Designing a nanobody against a ubiquitin-like domain-containing protein from Lactobacillaceae

Target sequence: MIVEERWIRLELIYQKQSLDLKIRRQMTVAQLDQRLKPLLRQQFGIQTAFQLRLWQRSQKFEGSIGDLAIGDGERLIVELVAN

Starting nanobody, numbered sequentially along the chain: QVQLQESGGGLVQAGGSLRLSCAASGGVSSIARMAWFRQAPGKAREFAAGILLKYGIIDYEDSVKGRFTISRDNAKNTMYLQMNSLKPEDTAVYYCAARLKEGNIINLDLTDLQYWGKGTQVTVSS

All structures and effects here are computed rather than measured, and real binding may differ.

Q: What happens with valine in place of the nanobody's Ile57 and glutamate in place of Leu108? Ile57, in CDR2, rests against the target's Pro38 and Leu39. Leu108, in CDR3, lies against target Leu21 and Ile23, and its backbone hydrogen-bonds to Lys22 and Arg35.

A: Predicted binding is far weaker, so the starting design remains the current lead. The model cannot place this variant reliably. Burying a charge among hydrophobic residues is a likely cost, though valine may contribute.

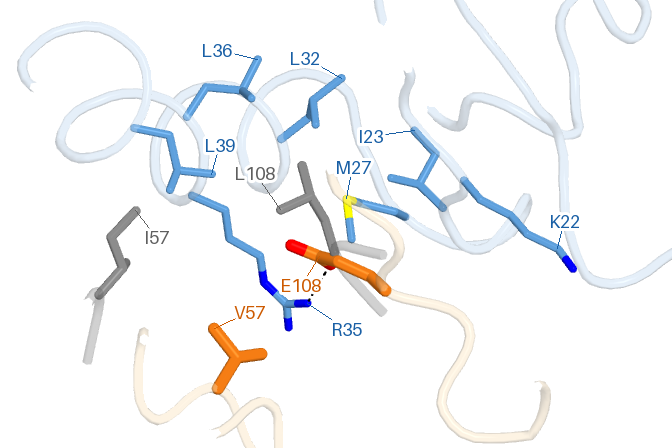
Glutamate at 108 and valine at 57 near target Lys22, Ile23, Arg35 and Leu39, with old side chains gray, new ones orange and target residues blue. In every panel, a dashed line is a polar contact in that particular model; a bond that most other predictions lack is treated as absent in the text.

Q: How about lysine in place of Arg99, a CDR3 residue close to the target's similarly positive Lys22?

A: The modelled interaction gets stronger, and this becomes the current lead. Lys99 is still positive and still near Lys22, so the contacts do not explain the gain.

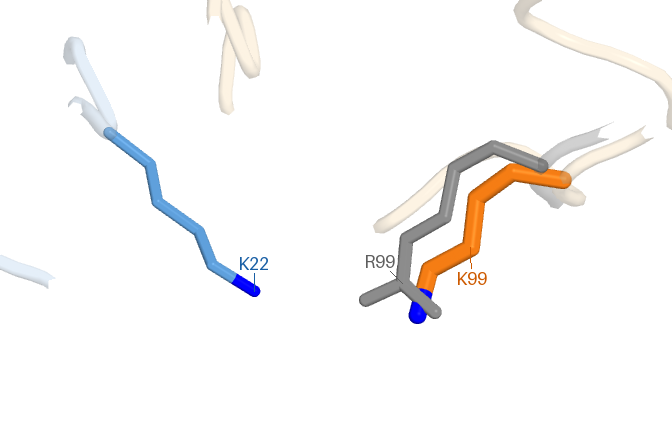
Lysine at 99 with target Lys22.

Q: In the current lead, Ile57 touches the target's helical Arg35 and Pro38. What does phenylalanine in its place do?

A: It comes out behind in the prediction and is dropped. The ring reaches the same residues, but the nanobody's Asp59 no longer nestles against Arg35. The extra bulk may disturb that neighboring fit.

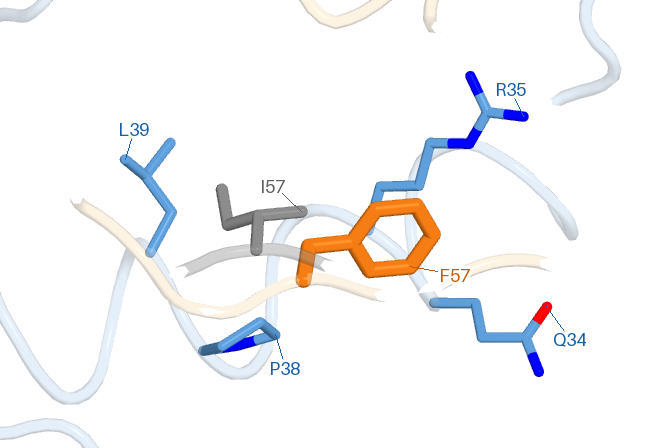
Phenylalanine at 57 with target Arg35, Pro38 and Leu39.

Q: What about arginine in place of Leu108, whose side chain meets the target's Leu21 and Ile23?

A: Computed binding goes down sharply, and leucine stays. No dependable bound arrangement emerges. As the only substitution in this round, arginine is responsible, probably because it brings charge to a hydrophobic patch beside the target's positive Arg35.

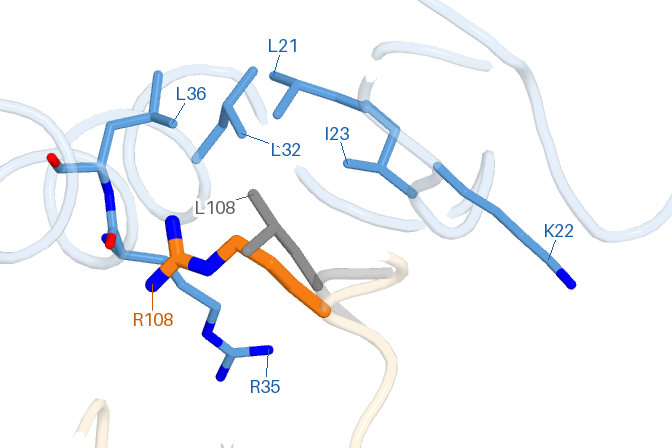
Arginine at 108, overlaid on the earlier design's pose, with target Leu21, Ile23 and Arg35.

Q: Glu102 in CDR3 forms a salt bridge with the target's Lys22, while Leu110 only grazes target Arg35. What follows from isoleucine in place of Glu102 and alanine in place of Leu110?

A: The pair is predicted to destabilize the complex greatly, and neither is kept. Ile102 merely brushes Lys22, Ala110 remains marginal, and the nanobody's Ile57 loses touch with Arg35. The missing salt bridge is a plausible cause.

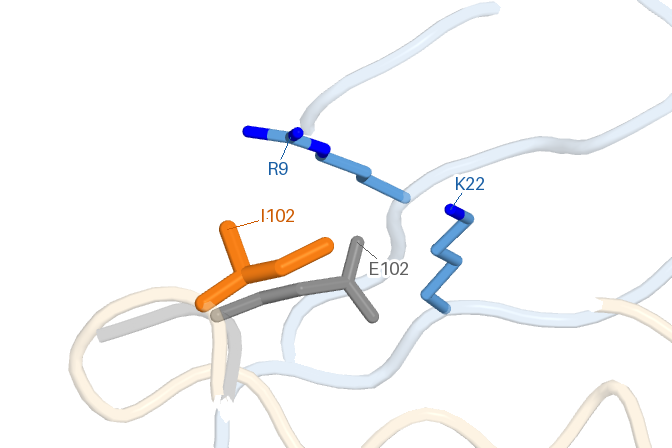
Isoleucine at 102 with target Arg9 and Lys22.

Q: Suppose valine goes in place of Ile57, beside target Arg35 and Pro38, and tyrosine in place of Leu108, beside target Leu21 and Ile23?

A: This variant comes out far behind in the prediction, leaving the current lead unchanged. Tyr108 reaches Ile23, Arg35, Leu36 and Leu39 and hydrogen-bonds to the Arg35 backbone, but gives up Leu21. Val57 loses Pro38. Reaching new residues may not make up for a poorer fit.

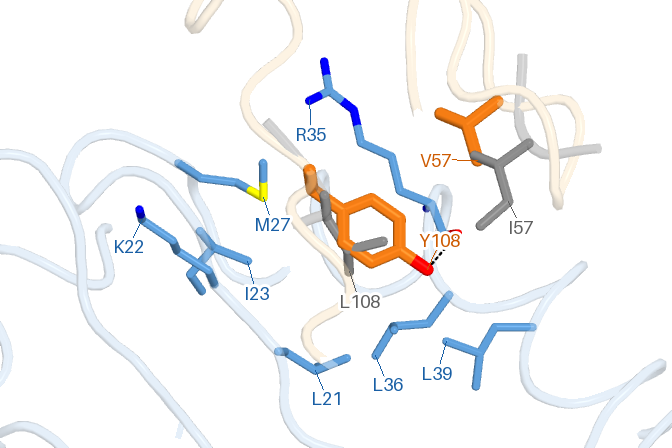
Tyrosine at 108 and valine at 57 with target Leu21, Ile23, Arg35 and Leu36.

Q: And with tyrosine in place of Ile57 and phenylalanine in place of Leu108, the residues that meet the target's Pro38 and Leu21 respectively?

A: Predicted binding is much weaker, and both are discarded. Those two contacts vanish, as do the backbone bond from 108 to target Arg35 and the nanobody's Asp59 salt bridge with it. The rings may crowd the helix, although their effects cannot be separated.

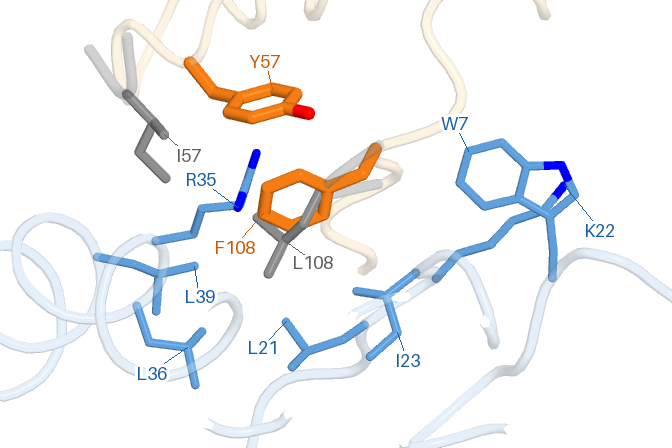
Phenylalanine at 108 and tyrosine at 57 with target Leu21, Ile23 and Arg35.

Q: Asn107 in CDR3 leans on the target's Lys22, and Leu110 skims target Arg35. What comes of phenylalanine in place of Asn107 and isoleucine in place of Leu110?

A: The modelled interaction gets far weaker, so the current lead stands. Phe107 keeps Lys22 and Ile110 settles against Arg35. However, the nanobody's Ile57 and Asp59 stop packing against Arg35, and its Asp109 loses a hydrogen bond to target Trp7. A local gain seems to cost the neighbors their fit.

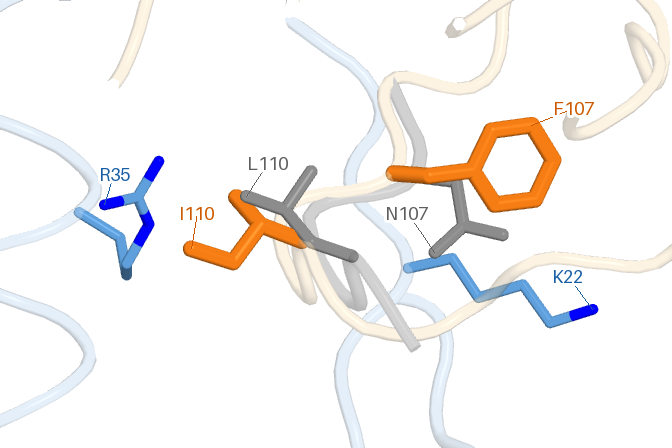
Phenylalanine at 107 and isoleucine at 110 with target Lys22 and Arg35.

Q: What about valine in place of Leu108, next to target Leu21 and Ile23, with tyrosine in place of Asp112? That CDR3 aspartate touches the target's Trp7 and forms a salt bridge with Lys22.

A: Computed binding falls steeply, and neither carries forward. The variant's position on the target is uncertain. Shortening a hydrophobic anchor and removing a charge partner could both hurt.

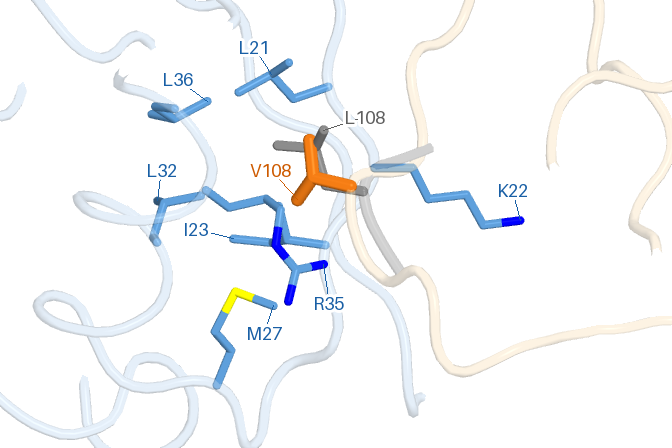
Valine at 108 with target Leu21, Ile23 and Arg35.

Q: In CDR3, Asn104 hardly reaches the target's Asp20. Ile106 lies against target Leu19, Leu21 and Leu39 and pairs backbone to backbone with Asp20 and Lys22. How do proline in place of Asn104 and leucine in place of Ile106 fare?

A: They come out behind in the prediction and are set aside. Pro104 stays peripheral. Leu106 keeps the backbone pairing and Leu21 but loses Leu19 and Leu39, and the nanobody's Asp112 loses its salt bridge. Isoleucine's branching near the backbone may suit this strand-like stretch better, though proline could also strain the loop.

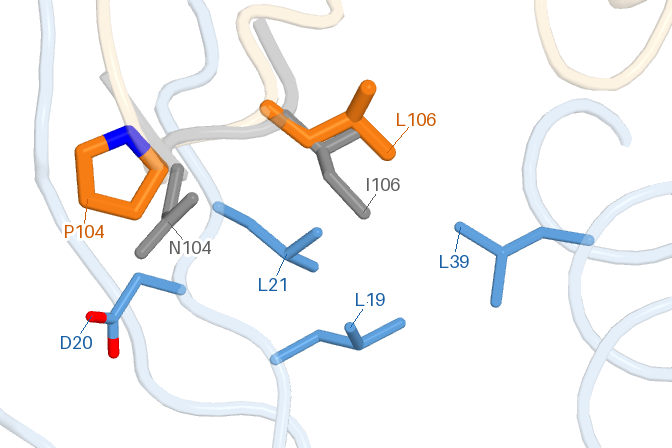
Leucine at 106 and proline at 104 with target Leu19, Asp20, Leu21 and Leu39.

Q: What if aspartate goes in place of Glu102, a partner of target Lys22, and tyrosine in place of Asp109? This CDR3 aspartate hydrogen-bonds to the target's Trp7 and forms a salt bridge with Arg24.

A: Predicted binding is far weaker, and the original residues stay. Asp102 makes no lasting contact, perhaps being too short. Tyr109 spreads across Arg6, Trp7 and Lys22 through Arg24, but only hydrogen-bonds to Arg24, while the nanobody's Thr111 loses its own bond there. Broader contact apparently cannot replace the charge pairs.

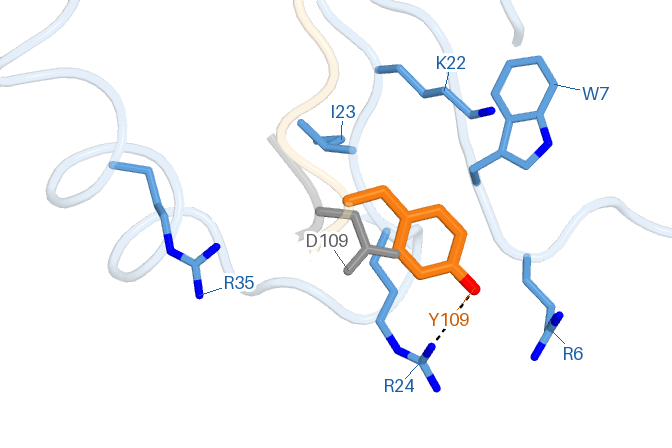
Tyrosine at 109 with target Trp7, Lys22 and Arg24.

Q: Tyr55 in CDR2 rests on the target's Leu39, Gln42 and Gln43, and Ile105 in CDR3 on target Arg9 and Lys22. What results from glutamate in place of Tyr55 and phenylalanine in place of Ile105?

A: The modelled interaction gets weaker, and the current lead holds. Glu55 retains only Leu39. Phe105 keeps Arg9 and trades Lys22 for Asp20 and Leu21, while the nanobody's Ile106 loses Leu21. Less coverage of the helix and crowding along the strand are both possible causes.

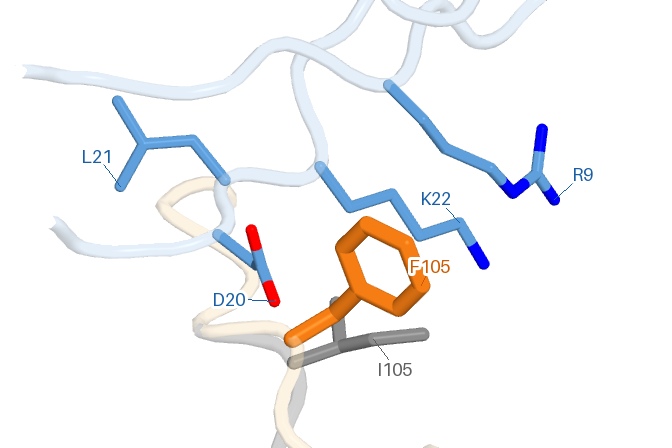
Phenylalanine at 105 with target Arg9, Asp20, Leu21 and Lys22.

Q: Neither Ala32 in CDR1 nor Leu113 in CDR3 touches the target consistently. What happens with aspartate in place of Ala32 and threonine in place of Leu113?

A: Together they are predicted to stabilize the complex, and they join Lys99 in the current lead. Neither makes steady contact. The nanobody's Tyr55 gains a hydrogen bond to target Gln43, but that also appears in some weaker variants. Loop shape or added negative charge near a positive target surface might help, and neither substitution can be credited alone.

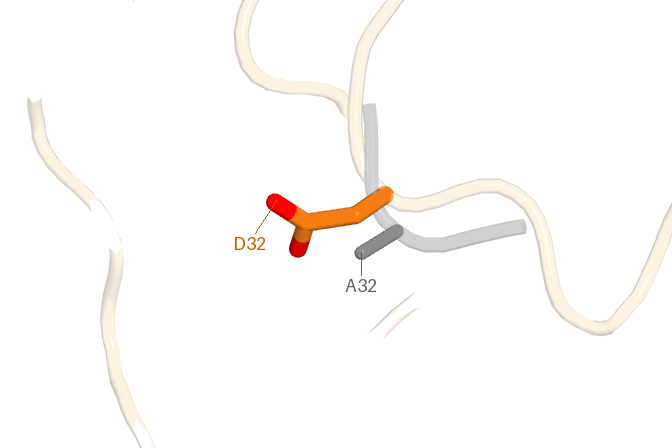
Aspartate at 32, with no target residue close enough to be drawn.

Q: What about histidine in place of Tyr55, which covers target Leu39 and Gln42 and now bonds to Gln43, plus asparagine in place of Glu102, which pairs with target Lys22?

A: Computed binding goes down a long way, and both are rejected. The model finds no convincing placement. A smaller ring and a missing negative charge may weaken two separate footholds.

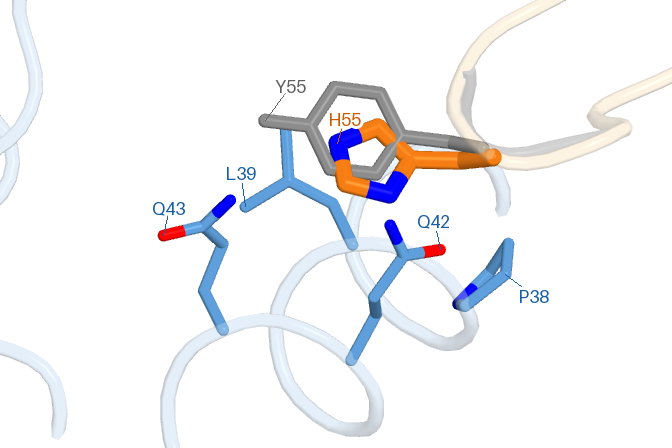
Histidine at 55, overlaid on the earlier design's pose, with target Leu39, Gln42 and Gln43.

Q: Leu108 still meets target Leu21 and Ile23, and Asp112 target Trp7 and Lys22. How does valine in place of Leu108 do alongside glutamate in place of Asp112?

A: The pair comes out behind in the prediction and is not adopted. Glu112 preserves the aspartate's contacts. Val108 keeps Ile23 and its backbone bonds but exchanges Leu21 for Met27. The setback is milder than with valine and Tyr112, suggesting that charge at 112 matters, though the current lead has also changed since then.

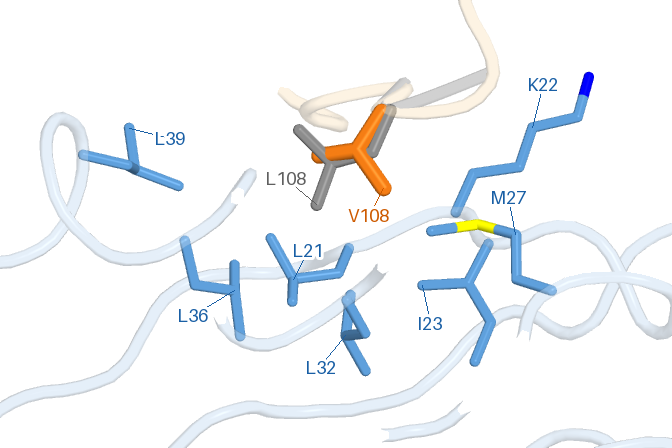
Valine at 108 with target Leu21, Ile23 and Met27.

Q: What follows from valine in place of Ile57, against target Arg35 and Pro38, and methionine in place of Asn107, against target Lys22?

A: Predicted binding is much weaker, so neither is retained. Met107 adds target Trp7, but Val57 loses Pro38. The nanobody's Asp112 salt bridge and Tyr55 hydrogen bond also disappear, losses that probably outweigh the added contact.

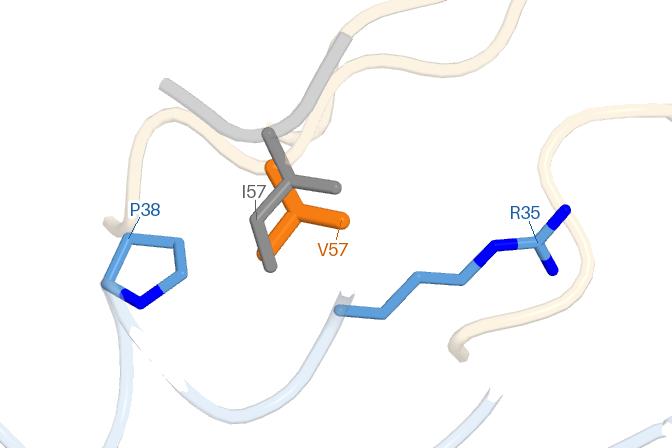
Valine at 57 with target Arg35 and Pro38.

The best design overall carries lysine in place of Arg99, aspartate in place of Ala32 and threonine in place of Leu113. Its predicted binding is far stronger than the starting design's, and its interface is modelled with confidence.

Final nanobody: QVQLQESGGGLVQAGGSLRLSCAASGGVSSIDRMAWFRQAPGKAREFAAGILLKYGIIDYEDSVKGRFTISRDNAKNTMYLQMNSLKPEDTAVYYCAAKLKEGNIINLDLTDTQYWGKGTQVTVSS

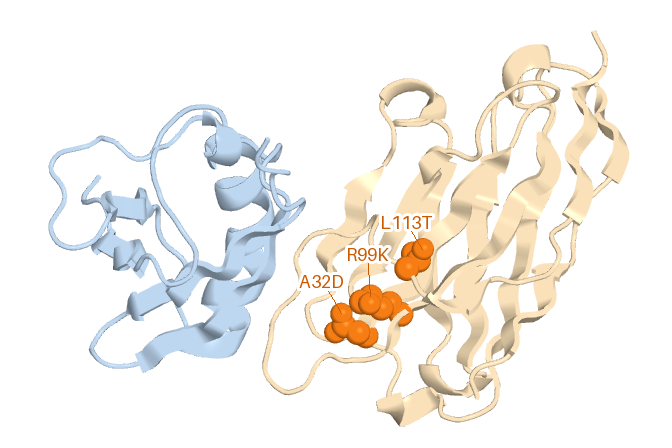
The final complex, with the target pale blue, the nanobody pale orange and side chains that differ from the start as orange spheres.

The predictions favor a CDR3 that pairs its backbone with the target's Asp20 and Lys22, with Ile106 and Leu108 fitting the hydrophobic surface of Leu19, Leu21, Ile23 and Leu39. Around that core, they favor acidic side chains: the nanobody's Glu102 and Asp112 for target Lys22, Asp109 for Arg24, and Asp59 for Arg35. Against the target's helix, they favor a broad tyrosine at nanobody position 55 and a medium-sized isoleucine at 57.

They disfavor charge or aromatic bulk at 108, larger or smaller residues at 57, and trading salt bridges for wider contact, though much of that evidence comes from paired substitutions. The predicted gains come from positions that make little direct contact, with the core left intact.